Researcher: One serine stands out on this target, at the start of a helix and flanked by hydrophobic side chains. The protein is an anti-sigma factor antagonist from Actinomycetes, and the binder is an 84-residue, three-helix minibinder.

Target: MDSIDGLSPTVRDSKDVPGSGLTIAADRTGGLVVLTVRGSIDILTVPQLADAVREAMSGVPAALIIDITAVDFLSSAGMAALVTAHENIAPTSRFGVVADGPATARPMRLVGLDETITIYSTVDEAAVEFAEERDDPYSA

Starting binder: MEEEKKIAKEILKILRRINTFFEDKVKTEKFLKSFREEDREFWKEIFDGDDPDDEEDKENIRKAFKKFIKKMIKLLEKAEKEEK

Backbone model:
Amino acid sequence: MDSIDGLSPTVRDSKDVPGSGLTIAADRTGGLVVLTVRGSIDILTVPQLADAVREAMSGVPAALIIDITAVDFLSSAGMAALVTAHENIAPTSRFGVVADGPATARPMRLVGLDETITIYSTVDEAAVEFAEERDDPYSA
Amino acid sequence: MEEEKKIAKEILKILRRINTFFEDKVKTEKFLKSFREEDREFWKEIFDGDDPDDEEDKENIRKAFKKFIKKMIKLLEKAEKEEK
């Protein structure tokens, strides 16, 4: 009780994020949604990421990018969450992860996730590839 | 490819059970903090080690990762039994 009350911040709710260790911003441009993630992706913060993906998918965008270039730690639970996101998104939409550096792209490649999830170096790189798939544009 | 899909399925199983556990019980916070600590320690040791540049080093890391995932699954199963 004291450990929950005294050490637990008032941030038990998902809305309030200062000190939660994870921040997610969504940007929508045309049929593309970019989730920009900052902080640490671990077992305690994965629910926030899962919720953000679910909300982003409610409009069934043409493509969804999870940008983790500002993530300073990607754990095993975080990588599983990205696989789950891929499984939930790929049936209806294009999906990619933007990751660069030793905290994110390197762990993903070490475990072989790049064989399942396309990893782009920048959002622009992913957006260019998605634009080349104009056969299925937003206007049909 | 088959190895990666198997690893992903094992992790997904852990996350689904923890999500259910978290939704039902606030007391799971101690388990989740312990889980996070183990997860951070594993990747910290990989970070502090030499960069794997050849295929043998990468294979050894993947084997260690599989063992770590099996350990985490056992911790989850134990927590679920005790929580009953």

Modeller: That serine is the target's S76, held at the outset by the binder's D39 and W43. Every structure and outcome here is a prediction, with no binding measurements behind it.

Researcher: What does I46->D/F65->Y do to the binder?

Modeller: Predicted affinity is about the same, so the parent sequence stays. Position 46 loses only a marginal contact. Y65 keeps the packing on target V111 and hydrogen-bonds to target S76, but binder W43 loses its own bond to that serine, perhaps cancelling any gain.

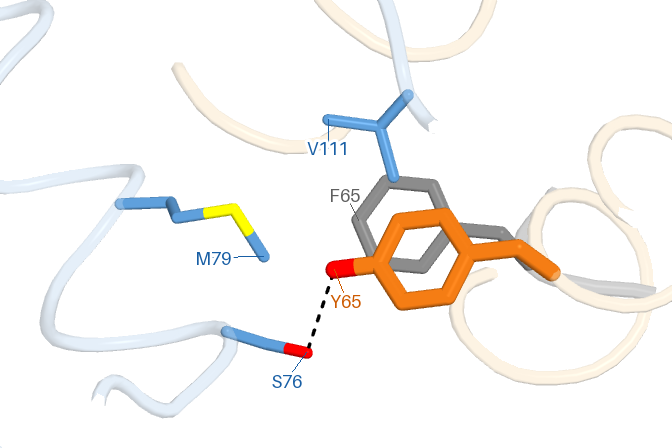
F65->Y near target S76, M79 and V111, with the old side chain gray, the new one orange and target residues blue. Throughout, dashed lines are the polar contacts of just the one model drawn; the description keeps to bonds found in a majority of the models.

Researcher: And V26->T/D39->A?

Modeller: Computed binding goes down, and both are dropped. Position 26 is off the interface. Binder D39 hydrogen-bonds to target S75, S76 and the backbone of S76 and A77. A carboxylate suits the exposed amides at a helix start, and alanine cannot replace it, which probably explains the loss.

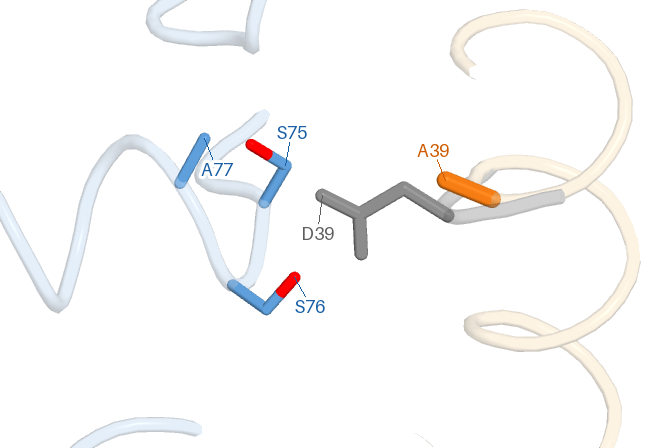
D39->A beside target S75, S76 and A77.

Researcher: What about F47->L/G49->D/M72->E?

Modeller: The predicted effect is positive, making this the parent sequence. On the binder, position 47 shifts from target P102 and A103 to R106 and P107, D49 grazes target R106, and E72 hydrogen-bonds to target S76, where methionine had no steady contact. Helix 1 also gains packing. No single mutation can take the credit.

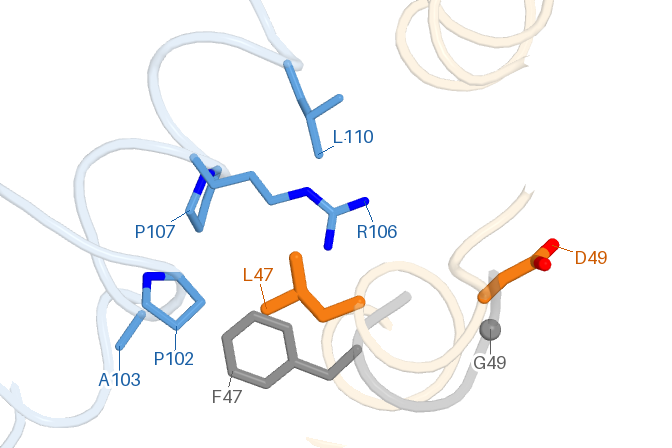
F47->L/G49->D with target P102, A103, R106, P107 and L110.

Researcher: Suppose the step is R62->S/E72->H.

Modeller: Predicted affinity is lower, so neither is kept. Binder R62 bonds to the backbone of target R109 and L110, packs on V111 and forms a salt bridge with E115. Serine appears too short for any of this, and H72 loses the bond to target S76. Either loss could matter.

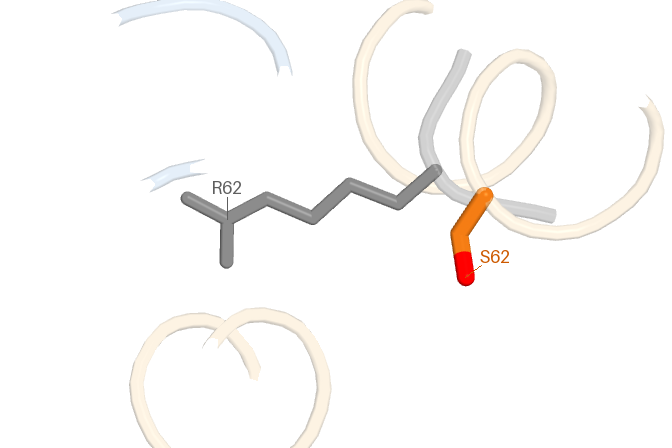
R62->S, with the old binder laid onto the new pose and no target residue near enough to draw.

Researcher: How does L32->I/L76->M fare?

Modeller: It is level by the score, and the parent sequence stands. Binder I32 covers target I43 and L44 as leucine does, and binder position 76 gives up only a faint touch on target I43.

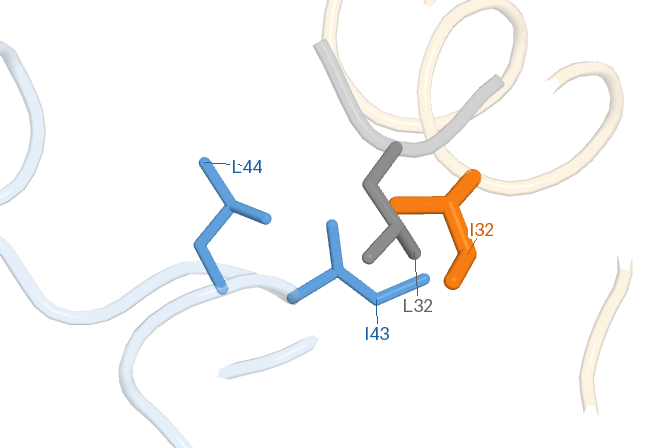
L32->I against target I43 and L44.

Researcher: Then N19->L/R36->K/I46->L?

Modeller: This is predicted to impair binding severely and is discarded. No reliable complex emerges, so the new contacts are unknown. In the parent sequence, binder N19 hydrogen-bonds to target T84, R36 pairs with target D42, and I46 brushes target L110. Lysine may replace arginine poorly despite its charge, but the cause is unresolved.

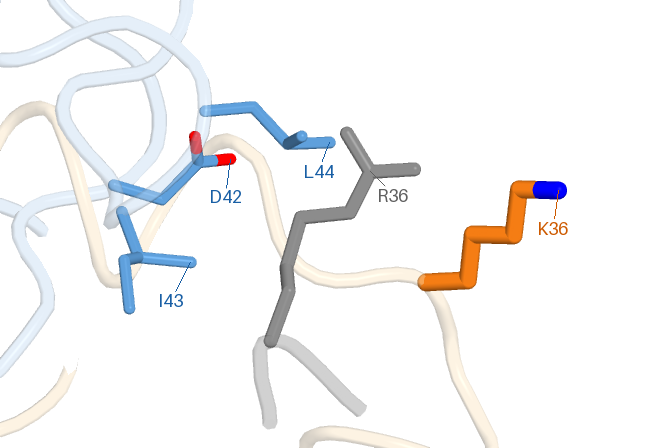
R36->K near target D42, I43 and L44, with the variant laid onto the earlier pose.

Researcher: What happens with F22->L/F65->L?

Modeller: Computed binding goes down, and the phenylalanines stay. Binder F22 spans target I43, V46 and A77, whereas leucine reaches only I43. Binder L65 trades target S76, M79 and V111 for L110. The smaller side chains seem to cover these nonpolar patches less well.

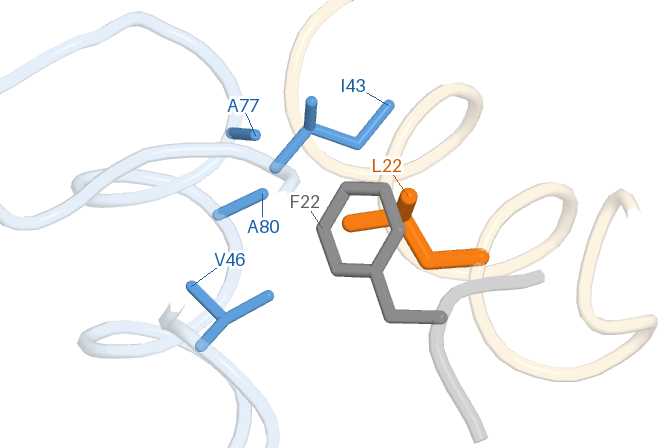
F22->L with target I43, V46, A77 and A80.

Researcher: And L15->K/N19->F?

Modeller: The predicted effect is strongly negative, with no trustworthy pose, and the pair is rejected. Binder L15 lies on target M79, A80 and V83, and N19 on target A80 and T84. Burying a lysine's charge against the hydrophobic trio is a plausible cause, though F19 may contribute.

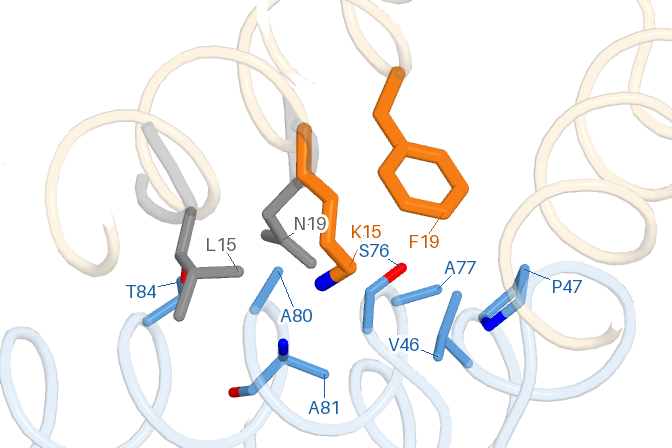
L15->K/N19->F laid onto the earlier pose, near target V46, A77, A80, A81 and T84.

Researcher: What comes of L12->V/L76->P?

Modeller: Predicted affinity is far lower, and the parent sequence is unchanged. The binder cannot be placed with confidence. Its L12 packs on target V83 and T116, while its L76 hardly meets the target. Proline there could disrupt helix 3 and so damage the fold.

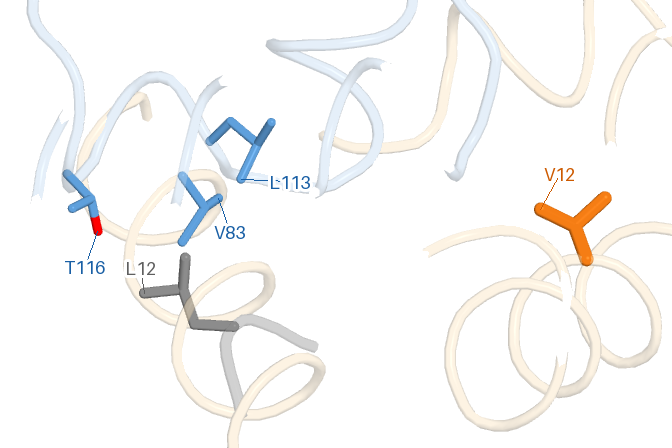
L12->V laid onto the earlier pose, by target V83, L113 and T116.

Researcher: What about L12->V/I61->Y?

Modeller: That is superior by the score and becomes the parent sequence. Binder V12 only skims target V83, L113 and T116, Y61 rests on target L110 as isoleucine did, and binder A8 gains target G112. These contacts hardly explain the gain, but valine's acceptability here points to proline as the previous step's problem.

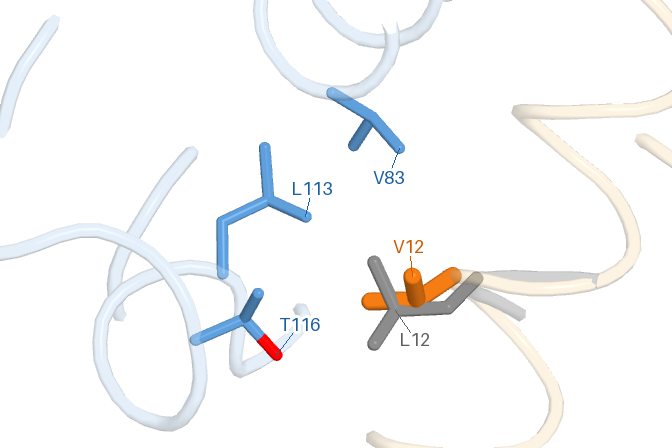
L12->V facing target V83, L113 and T116.

Researcher: Now V12->T/I18->V/L47->A?

Modeller: Computed binding goes down sharply, and none is retained. Binder T12 packs on target V83, V18 stays on target A80, and A47 loses target R106. The binder also loses R40's bond to target S40 and F65's packing on target M79. Several small losses may add up.

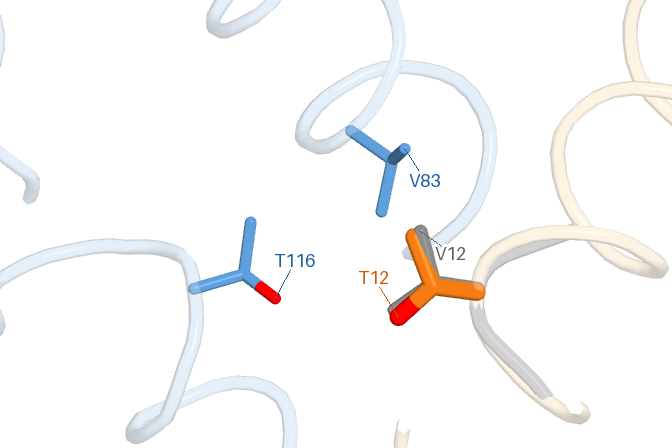
V12->T near target V83 and T116, with the old binder laid onto the new pose.

Researcher: And V12->W/L47->E?

Modeller: The predicted effect is neutral, so the parent sequence remains. Binder W12 spreads over target V83, H86, L113, T116 and I117 and hydrogen-bonds to E87, while binder E47 loses target R106. Gain and loss may cancel, or neither may matter much.

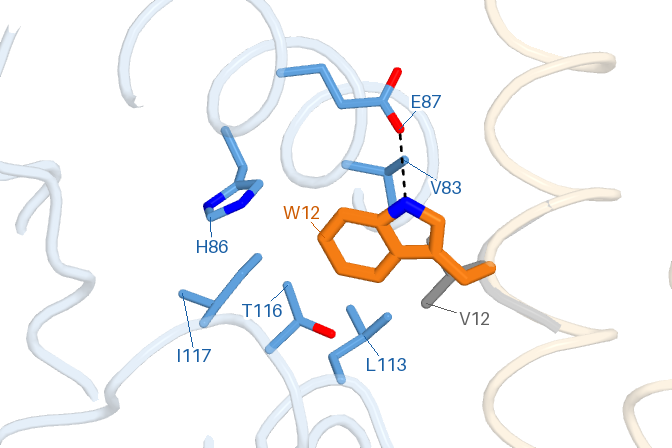
V12->W among target V83, H86, E87, L113, T116 and I117.

Researcher: How about L32->I/R40->G?

Modeller: The pair is predicted to impair binding and is set aside. Binder I32 keeps target L44 but loses I43. Glycine gives up binder R40's bond to target S40 and most of its packing on F73, and may loosen helix 2. Since I32 appeared in a neutral step, glycine is the likelier cause.

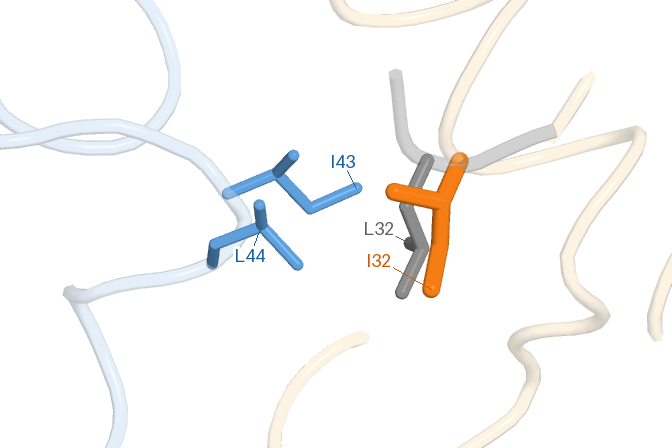
L32->I beside target I43 and L44.

Researcher: What does N19->Y/L32->K give?

Modeller: Predicted affinity is higher, and this is the new parent sequence. Binder Y19 gives up the hydrogen bond to target T84 but packs across V46, A80, A81 and T84. Binder K32 still lies on target I43 and L44, presumably through its hydrocarbon stem. The ring's wider coverage may drive the gain, though it is not isolated.

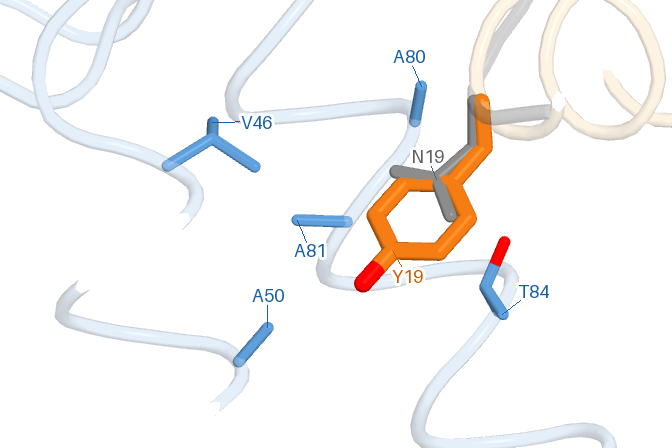
N19->Y with target V46, A50, A80, A81 and T84.

Researcher: And K5->R/F35->N/I69->L?

Modeller: It is inferior by the score and goes no further. Each binder position keeps its partner: 5 on target E115, 35 on target I43, and 69 faintly on target S76. Polar asparagine may suit that isoleucine less than a ring does.

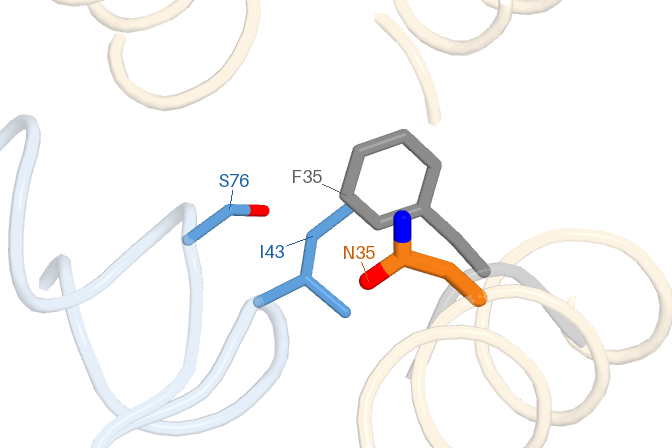
F35->N near target I43 and S76.

Researcher: What of F35->N/L76->M?

Modeller: Computed binding goes down, leaving the parent sequence in place. Binder N35 still meets target I43, M76 has no steady contact, and Y19 loses target V46. M76 was part of a neutral step earlier, so suspicion falls on the asparagine.

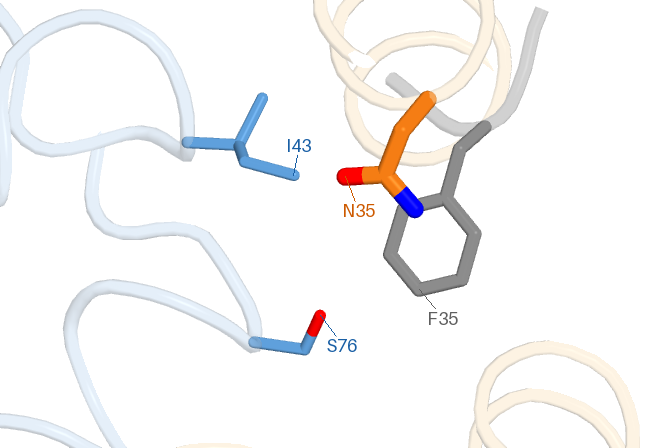
F35->N with target I43 and S76.

Researcher: Then K5->R/P52->L/F65->Y?

Modeller: Predicted affinity hardly moves, and the mutations are not adopted. Binder R5 loosens on target E115, while L52 gains target R106 and L110. Binder Y65 again bonds to target S76 and keeps V111, but leaves M79. The extra contacts bring no net benefit.

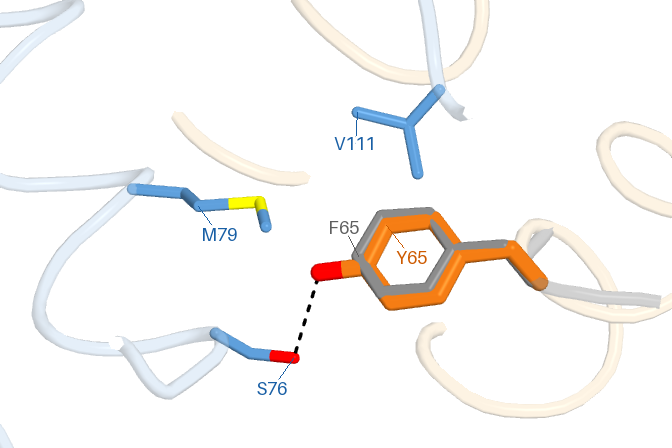
F65->Y near target S76, M79 and V111, with the old binder laid onto the new pose.

Researcher: What follows from I7->Q/D24->A?

Modeller: The predicted effect is large and negative, so both are rejected. Neither position holds the target before or after, so direct contacts do not explain it. Helix 1 may shift: binder K5 loses target E115, and binder E4 approaches that like charge.

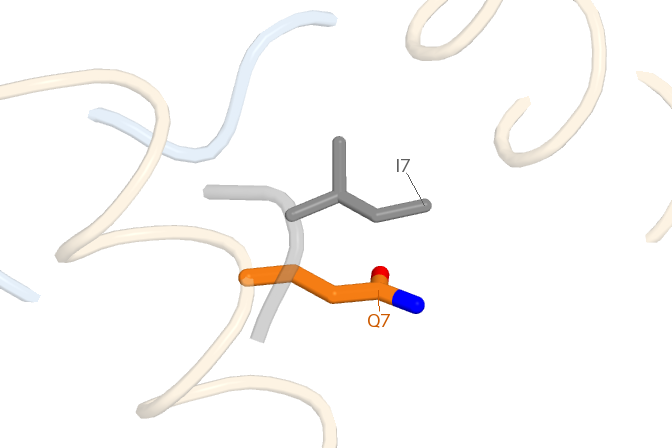
I7->Q, with no target residue close enough to draw.

Researcher: And F35->N/D48->K?

Modeller: This is predicted to impair binding and is not kept. Binder position 48 stays off the target. N35 still touches target I43, but binder Y19 and F22 both lose target V46. Every variant carrying N35 fares worse, suggesting that F35 helps brace this hydrophobic cluster.

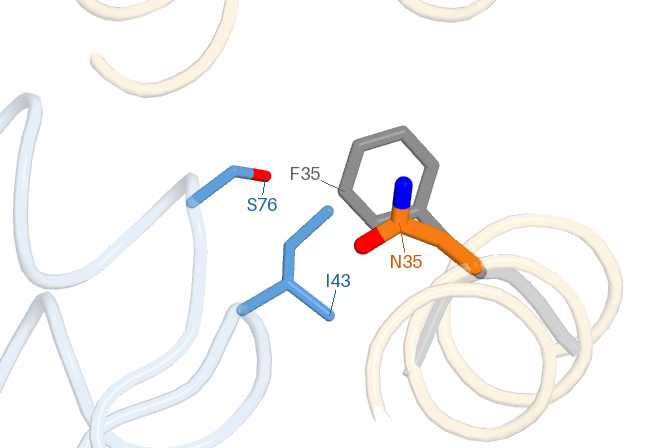
F35->N alongside target I43 and S76.

Researcher: Which design is best overall?

Modeller: The one carrying L12->V/N19->Y/L32->K/F47->L/G49->D/I61->Y/M72->E. It is far superior to the start by the score, with a confidently predicted interface.

Final binder: MEEEKKIAKEIVKILRRIYTFFEDKVKTEKFKKSFREEDREFWKEILDDDDPDDEEDKENYRKAFKKFIKKEIKLLEKAEKEEK

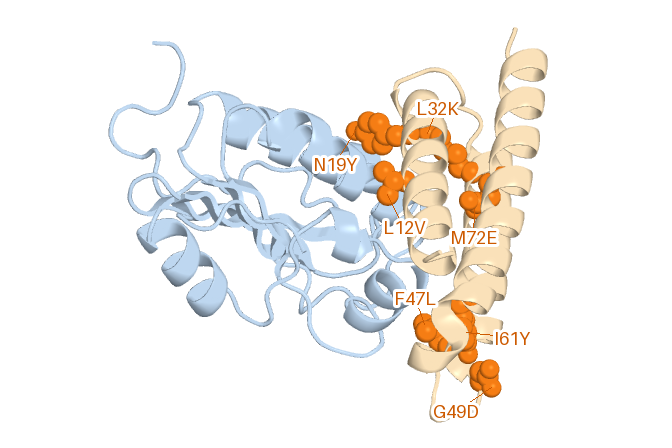
The whole final complex, with the target pale blue, the binder pale orange and side chains that differ from the start as orange spheres.

Researcher: So what does this target want from a binder?

Modeller: The predictions favor acidic side chains at binder positions 39 and 72, accepting hydrogen bonds from target S76, surrounded by broad hydrophobic cover. Binder L15 and Y19 lie along the target helix around A80, F22 and F35 meet target I43, and W43 and F65 cover target M79 and V111. Long arginines suit the rim, with binder R36 reaching target D42, R40 reaching S40, and R62 reaching E115 and the nearby backbone. Binder positions 12 and 32 appear more forgiving.

The predictions disfavor charge at binder position 15, smaller replacements for the rings at 22, 35 and 65, short side chains at 39 and 62, and proline or glycine within helices. Even positions away from the target need care. All of this is inferred from mutations made in combination.